Engineer: The target is an Immunity protein 30 domain-containing protein from Prevotellaceae: MRTVHLERENENQSLIAINKDDEVEDSFCYKLFELGEFDVAKIQELVSYVSLNVLNNNEKNVLKWIIQGVNSCFAYHKDANDYYVIKNYSKKIEDKWGMEWEVVLNAALV

The starting antibody Fv, numbered sequentially along each chain, is: VH: QVQLQESGPGLVKPSQTLSLTCSFSGFPLFSNLRSFGWIRQPSGKGLEWLAHIYENDVATYNPSLKSRLTISKDTSKNQVSLKITSVTAADTAVYFCAHEGLLEFYYGYWGQGTLVTVSS VL: DIQMTQSTSSLSASVGDRVTITCRASQSIYGDLNWYQQKPGKAVKLLIYYASKLQSGVPSRFSGSGSGTDYTLTISSLQQEDFATYFCQQDFDYPFTFGQGTKLEIK

Predicted complex (target, then binder):
């Protein structure tokens, strides 16, 4: 189990909130939503952060947005009428998301 | 200090069902998610992935054996089990269980393996 | 199925040598490549995950690199305890598949 170091947080943004900052082009959400790249290391960091911290209301709101966005990306990827593609899509990545990562993230919203 | 230990029958006759159990220790029940796999290795040959079970008990199987495999988990006993039906000599192998945690995308901890021989 | 090929089945090297073991995937696996060490009678040990990340407790002489379809494991200064068989494995998609292994023999 890796310990999330406090120095990974932006001084004015948490690991969750940085995903809504469209000036941060290496965040998990930017890479997935804009570039079609599912960055496994980034989602693992996010899940670890959520597992080790109590979230404030802003973080919970952003996390809801992240979860909805990821689910939309999988849906768009599978839609024959949508141009969006997850470049590194595999059934394994989608299974790991829905069966484990999303479950942990949703538990933090309660 | 995650530890994994396979146990199995050693010898199984053709056409019977092979049952394996993997016991885990070092996992607090509620602090780590638990995903596990089974891998086998016939003597002098490579490794073959068999099955994986996720935290919520959804399972995936190697399609080459899918109709013969069942993976299950009993969290109250810290055990994962594998059954292989209708065994033949081709199922003779060392069988390993392995752990993939929530924060690990890979099999980070393996048991030492248990040999199963299918013979008349 | 994604096939993993280790073109060399055995290598001989001396203590202190730099050793490179290669692995090729039949399609891009986006860095979802692990390296394992197997010694007789011992549990399989993870060395490298996600192509280049060193597992906790593994000596720093081990490193991994590669992208796309081509991956390497490097041992920068071979030690006597490194006598073993090394397997690559992809976990990008089902079924998860392994290379045939490379047996490292130390002279």
């Amino acid at each position: 189990m890796r310990t999330v170091h406090l120095e990974r947080e932006n001084e004015n943004q948490s690991l969750i909130a940085i995903n809504k900052d469209d000036e941060v082009e290496d965040s998990f959400c930017y890479k997935l939503f804009e570039l079609g790249e599912f960055d496994v290391a980034k989602i693992q960091e996010l899940v670890s952060y959520v597992s080790l911290n109590v979230l404030n209301n802003n973080e919970k709101n952003v996390l809801k947005w992240i979860i909805q966005g990821v689910n939309s990306c999988f849906a768009y990827h599978k839609d024959a009428n949508d141009y969006y593609v997850i470049k590194n899509y595999s059934k394994k990545i989608e299974d790991k998301w829905g069966m484990e990562w999303e479950v942990v993230l949703n538990a933090a919203l309660v | 200090q995650v530890q994994l230990q396979e146990s199995g029958p050693g010898l199984v006759k053709p056409s019977q069902t092979l049952s394996l159990t993997c016991s885990f220790s070092g996992f607090p029940l509620f602090s780590n998610l638990r995903s596990f796999g089974w891998i086998r290795q016939p003597s002098g040959k490579g490794l073959e992935w068999l099955a994986h079970i996720y935290e919520n008990d959804v399972a995936t199987y190697n399609p080459s054996l899918k109709s013969r495999l069942t993976i299950s988990k009993d969290t109250s006993k810290n055990q994962v089990s594998l059954k292989i039906t209708s065994v033949t000599a081709a199922d003779t192998a060392v069988y390993f269980c392995a752990h993939e945690g929530l924060l690990e995308f890979y099999y980070g901890y393996w048991g030492q393996g248990t040999l199963v021989t299918v013979s008349s | 199925d994604i096939q993993m090929t280790q073109s060399t089945s055995s290598l001989s090297a001396s203590v202190g040598d730099r050793v490179t073991i290669t692995c090729r995937a039949s399609q891009s696996i986006y860095g979802d490549l692990n390296w394992y060490q197997q010694k007789p009678g011992k549990a399989v040990k993870l060395l490298i995950y996600y192509a280049s990340k060193l597992q906790s407790g593994v000596p720093s002489r081990f490193s991994g690199s590669g992208s796309g379809t081509d991956y390497t494991l490097t041992i920068s200064s071979l030690q006597q305890e490194d006598f073993a068989t090394y397997f690559c494995q992809q976990d990008f998609d089902y079924p998860f598949t392994f290379g045939q292994g490379t047996k490292l023999e130390i002279k």

All structures and binding outcomes here come from computation, and none from measurement.

VL Y94 lies against target K91 and K92 and hydrogen-bonds to D95. Imagine a variant differing only by Y to F at position 94. How would its affinity compare?

Analyst: Its predicted affinity is lower, so the starting design remains the current lead. No reliable pose emerges. Phenylalanine keeps the ring but lacks the hydroxyl, which suggests that the bond to target D95 matters.

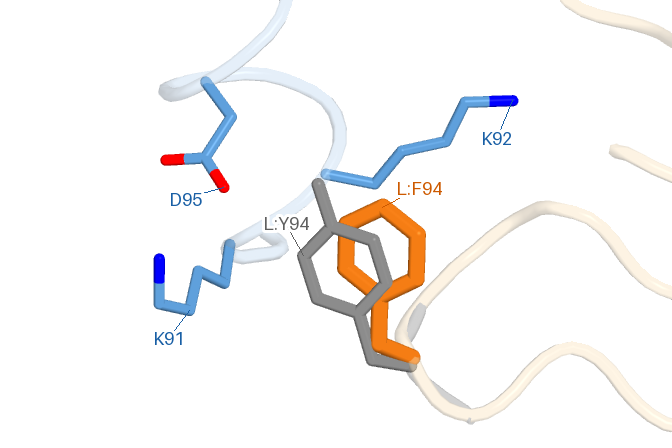
VL Y to F at position 94, with the old side chain gray, the new one orange, and target K91, K92 and D95 blue. These views use one predicted model apiece and draw its polar contacts as dashes; a bond that most other predictions lack is treated as absent in the text.

Engineer: VH E55 makes a backbone hydrogen bond with target E100. Does E to K at position 55 damage binding?

Analyst: It doesn't; predicted binding is stable, and the current lead stays. Lysine only grazes target E100, so the reversed charge apparently finds no useful salt bridge.

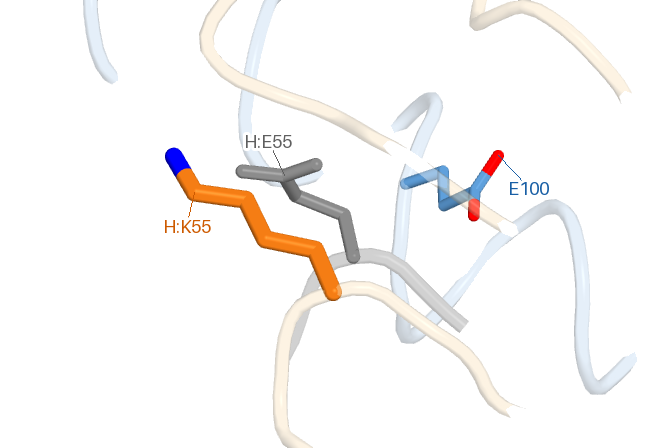
VH E to K at position 55, beside target E100.

Engineer: VH L102 touches target V47, E100, W101 and V104, with a backbone hydrogen bond to W101. Does L to W at position 102 make a stronger binder?

Analyst: No, it is predicted to bind about as well and isn't kept. Tryptophan retains the backbone bond and target V47, but trades the other packing for S51. The extra bulk seems to bring no net benefit.

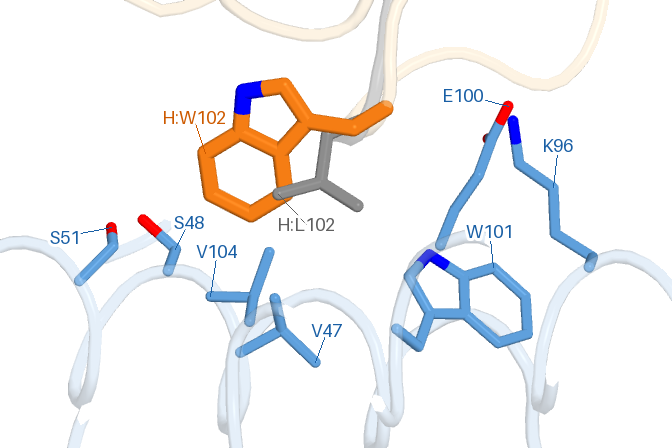
VH L to W at position 102, with target V47, S51, E100, W101 and V104.

Engineer: VL F92 rests on target N88 and S90, with a backbone hydrogen bond to S90. Can you tell me whether F to Q at position 92 damages the interface?

Analyst: Yes, predicted binding suffers badly. The variant has no dependable pose, but a flexible, polar amide is plausibly a poor substitute for a ring lying against this target loop.

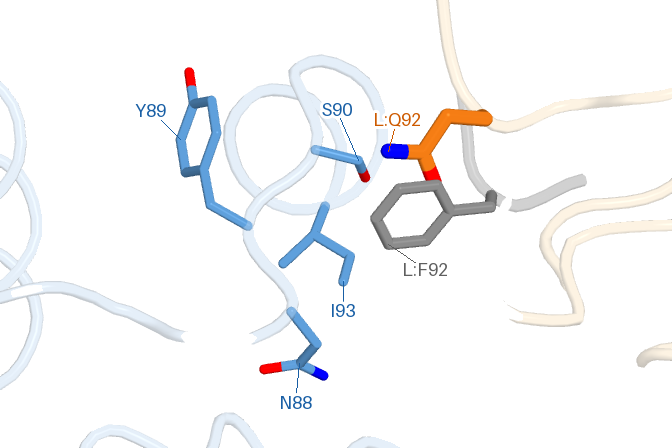
VL F to Q at position 92, near target N88, Y89, S90 and I93.

Engineer: VH Y54, in CDR-H2, packs against target D95, K96, M99 and E100. Should Y to M at position 54 count as a gain of binding?

Analyst: No, it is predicted to lose binding, and its placement is uncertain. This stretch of target helix may prefer a broad ring with a polar tip to a flexible chain.

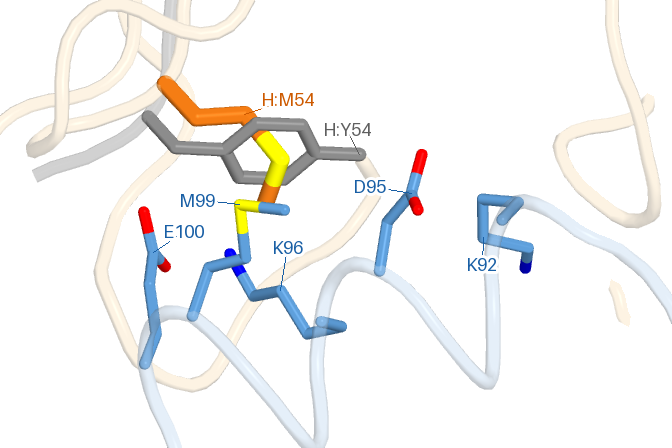
VH Y to M at position 54, with target D95, K96, M99 and E100.

Engineer: VL Y30, in CDR-L1, touches target K87 and N88 and hydrogen-bonds to the K87 backbone. What happens with Y to T at position 30?

Analyst: Predicted binding is roughly unchanged, so tyrosine stays. Threonine makes no lasting contact, and VL F92 loses target N88. New packing elsewhere may compensate: VH F30, L103 and F105 meet target L52, Q44 and I93, respectively.

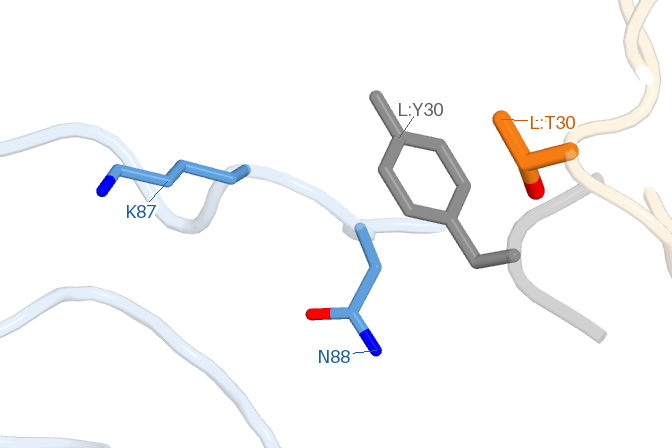
VL Y to T at position 30, near target K87 and N88.

Engineer: Return to VL Y94, against target K91 and K92 and bonded to D95. If the only mutation is Y to E at position 94, how does affinity compare?

Analyst: It is predicted to be far lower than the current lead's, with no trustworthy pose. Although the nearby lysines might seem inviting, glutamate gives up the ring and probably repels target D95.

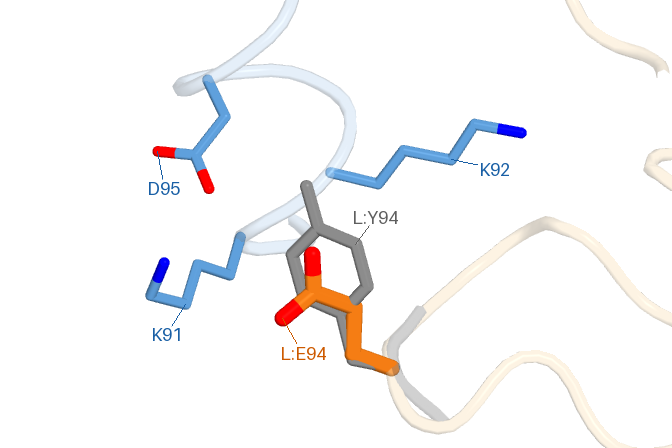
VL Y to E at position 94, with target K91, K92 and D95.

Engineer: VH L102, in CDR-H3, still sits among target V47, E100, W101 and V104. Assess whether L to V at position 102 damages binding.

Analyst: It doesn't; predicted binding improves, and this variant becomes the current lead. Valine touches target E100 and V104 and keeps the backbone bond to W101, while VH F105 gains target I93. Valine itself touches less, so the benefit may come from a compact, branched side chain helping the loop settle.

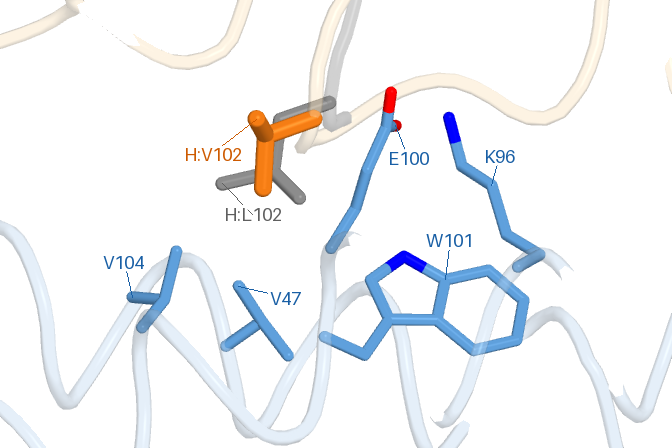
VH L to V at position 102, among target V47, E100, W101 and V104.

Engineer: VL Y94 keeps its contacts with target K91, K92 and D95 in that design. Is the variant with Y to K at position 94 a stronger binder?

Analyst: No, it is predicted to be much weaker and cannot be placed reliably. Lysine could in principle pair with target D95, but would sit beside K91 and K92. Neither charge seems to replace a ring bearing a hydroxyl.

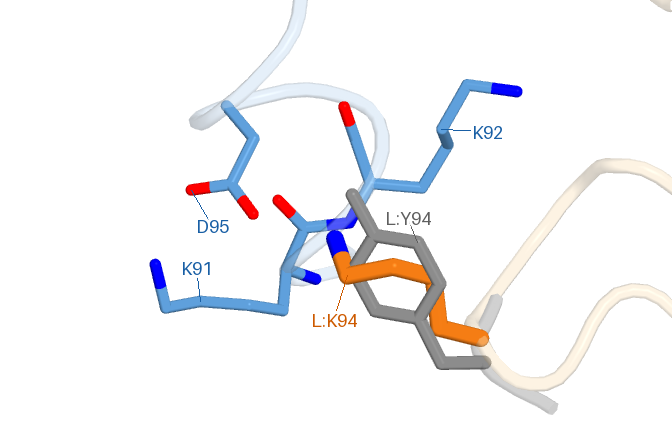
VL Y to K at position 94, overlaid on the earlier design's pose, with target K91, K92 and D95.

Engineer: VH Y54 now contacts target D95, M99 and E100. Would Y to K at position 54 damage the interface?

Analyst: Yes, binding is expected to suffer greatly, and no convincing pose emerges. Together with the methionine result, this suggests that aromatic packing matters more here than matching the target's acidic residues.

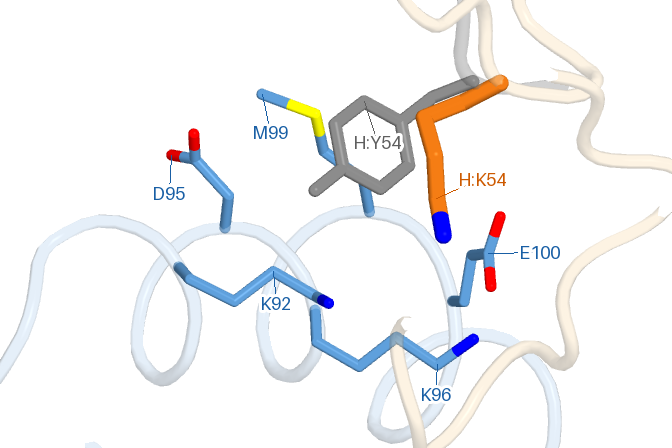
VH Y to K at position 54, overlaid on the earlier design's pose, with target D95, K96, M99 and E100.

Engineer: VH V58 leans on target M99. Should V to M at position 58 be considered a gain-of-binding mutation?

Analyst: No, the predicted effect is neutral, and valine stays. Methionine reaches target D95 as well as M99, but the cost of ordering a longer chain may cancel that gain.

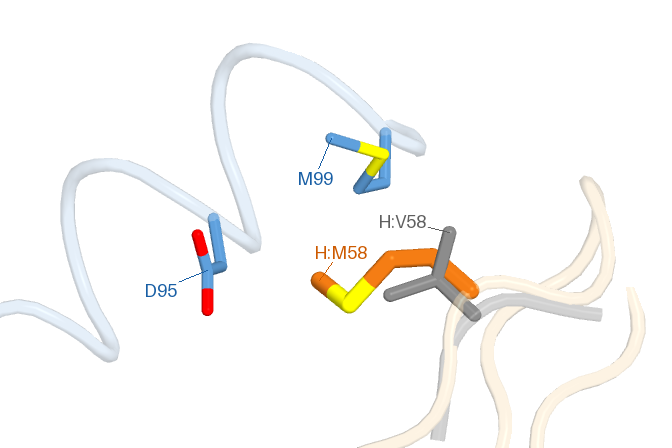
VH V to M at position 58, beside target D95 and M99.

Engineer: VL Y30 bonds to the target K87 backbone and touches N88. What happens if we go with Y to F at position 30?

Analyst: Very little changes in predicted binding, and the current lead stands. Phenylalanine loses the hydrogen bond but rests against target K87 and N88, so this hydroxyl appears dispensable, unlike that of VL Y94.

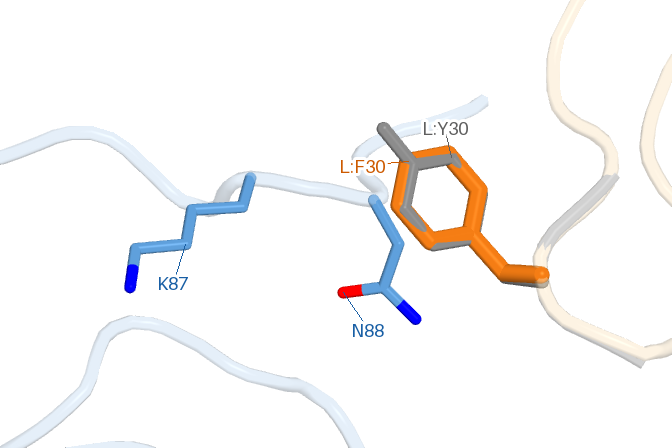
VL Y to F at position 30, with target K87 and N88.

Engineer: Take that same VL Y30, contacting target K87 and N88, and imagine only Y to N at position 30. How would affinity compare?

Analyst: Computed affinity is far lower. Asparagine holds no steady contact, and packing disappears between VH L103 and target S48, VL F92 and target N88, and VL D93 and target S90. New salt bridges from VL D32 and D91 to target K92 apparently don't compensate. The local contacts don't explain why threonine is tolerated and asparagine isn't.

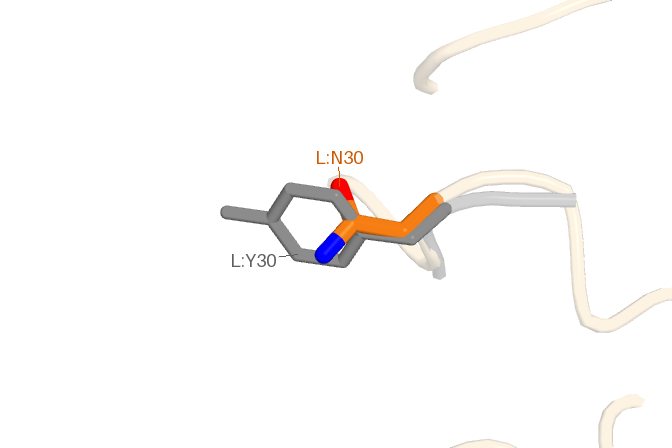
VL Y to N at position 30, with the old binder overlaid on the new pose and no target residue near enough to draw.

Engineer: VH T60, in CDR-H2, only brushes target D95. Assess whether T to Y at position 60 harms binding.

Analyst: It doesn't; modelled binding improves, and VH Y60 joins V102 in the current lead. Tyrosine packs against target D95 and hydrogen-bonds to it, probably spanning a gap that threonine cannot. Elsewhere, VH L33 picks up target E100 as VH Y54 loses it, and VL D91 forms a salt bridge with target K92.

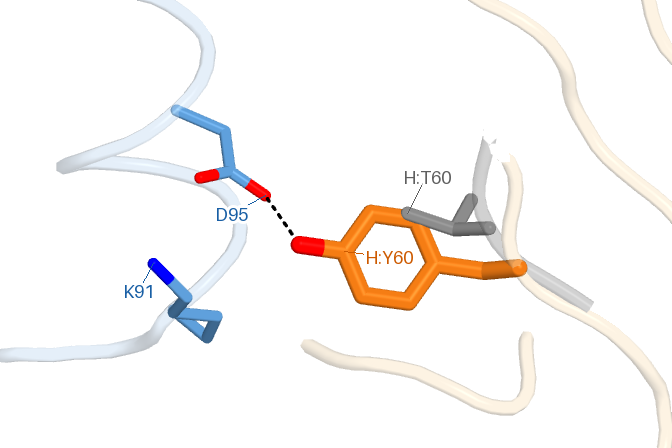
VH T to Y at position 60, near target K91 and D95.

Engineer: VL F92 now covers target N88, Y89 and S90, keeping its backbone bond to S90. Does F to T at position 92 give a stronger binder?

Analyst: No, a far weaker one is predicted, without a settled pose. Threonine could still offer the backbone bond, so, as with glutamine, the missing ring is the likely cause.

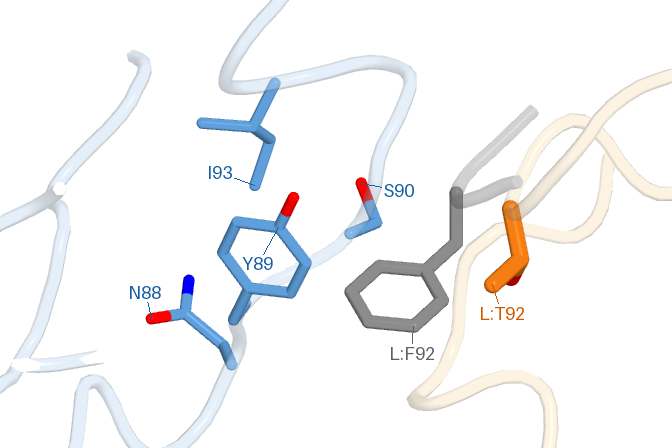
VL F to T at position 92, with target N88, Y89, S90 and I93.

Engineer: VH V102 touches target E100 and makes a backbone bond to W101. Can you tell me whether V to R at position 102 damages the interface?

Analyst: Yes, predicted binding suffers severely. Arginine still makes backbone bonds to target K96 and W101 and touches E100 and V104, although VH L33 loses target V103. Those contacts hardly explain so large a drop. Since bulky tryptophan is tolerated in the starting design, placing a charge in a partly hydrophobic site may be the problem.

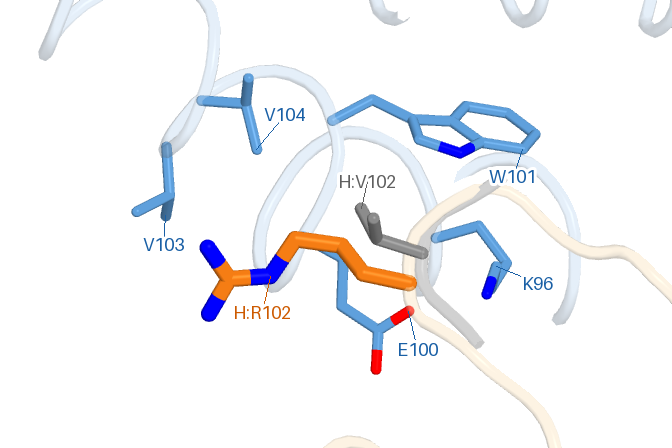
VH V to R at position 102, among target K96, E100, W101, V103 and V104.

Engineer: VL Y94 still lies against target K91 and K92 and bonds to D95. With both VH mutations in place, does Y to E at position 94 count as a gain?

Analyst: No, it again shows a large predicted loss and no reliable pose. The VH improvements apparently cannot offset removing the ring and putting an acid near target D95.

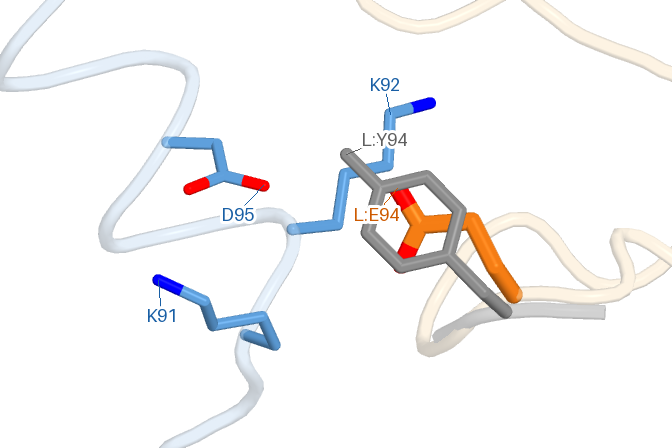
VL Y to E at position 94, overlaid on the earlier design's pose, with target K91, K92 and D95.

Engineer: VL D32, in CDR-L1, has no consistent contact with the target. What happens to binding with D to L at position 32?

Analyst: It is predicted to improve, making this variant the current lead. Leucine meets target V40, and VL F92 gains target I93, although VL D91 loses its backbone bond to target K92. Replacing an idle charge with a nonpolar side chain probably suits this hydrophobic patch.

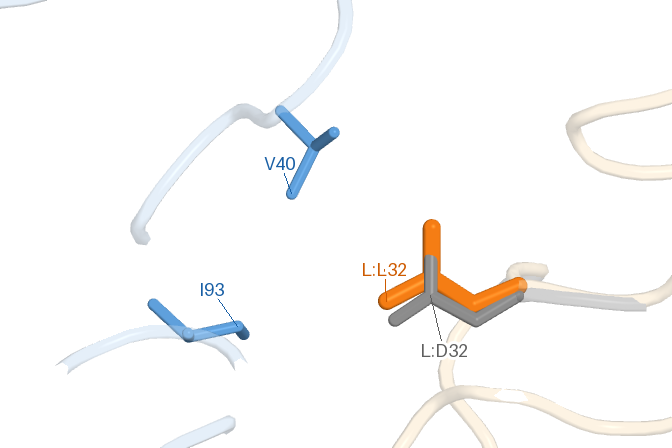
VL D to L at position 32, near target V40 and I93.

Engineer: Which design is best overall?

Analyst: The one combining VH L to V at position 102, VH T to Y at position 60 and VL D to L at position 32. It is predicted to bind far better than the start, and its interface is modelled with confidence.

Its sequence is: VH: QVQLQESGPGLVKPSQTLSLTCSFSGFPLFSNLRSFGWIRQPSGKGLEWLAHIYENDVAYYNPSLKSRLTISKDTSKNQVSLKITSVTAADTAVYFCAHEGVLEFYYGYWGQGTLVTVSS VL: DIQMTQSTSSLSASVGDRVTITCRASQSIYGLLNWYQQKPGKAVKLLIYYASKLQSGVPSRFSGSGSGTDYTLTISSLQQEDFATYFCQQDFDYPFTFGQGTKLEIK

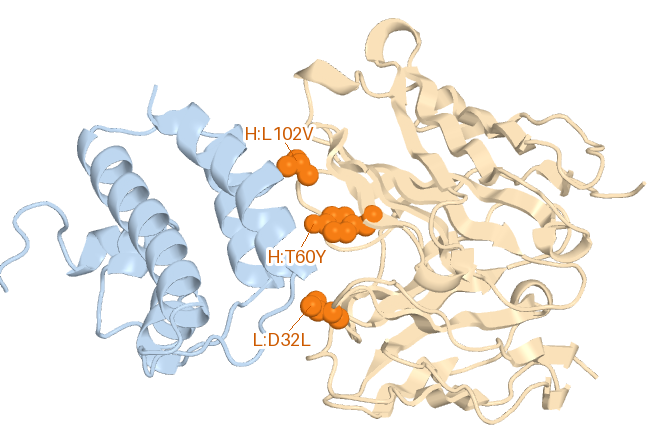
The whole final complex, with the target pale blue, the binder pale orange and the side chains that differ from the start as orange spheres.

Engineer: What does this target want from a binder?

Analyst: The predictions favor aromatic residues along the target's loop and helix from N88 to M99. These are phenylalanine at VL 92 against the loop, tyrosine at VH 54 against target D95 and M99, and tyrosines at VL 94 and VH 60 hydrogen-bonding to target D95. They also favor compact valine at VH 102 and nonpolar leucine at VL 32, facing target V40.

In the final model, VH L103, VH F105 and VL Y50 cover the target helix running from V40 to S48, the CDR-H3 backbone bonds to target Q44, K96 and W101, and VH E100 pairs with target K92 and K96. No variant tests those contributions separately.

The predictions argue against removing the rings at VL 92, VL 94 or VH 54, dropping the VL Y94 hydroxyl, or placing arginine at VH 102 or asparagine at VL 30. VH 55 and VH 58 tolerate the mutations tried, and VL 30 accepts threonine or phenylalanine. No newly introduced charge improves predicted binding, even beside an opposite one, so close packing and well-placed hydrogen bonds look more promising here.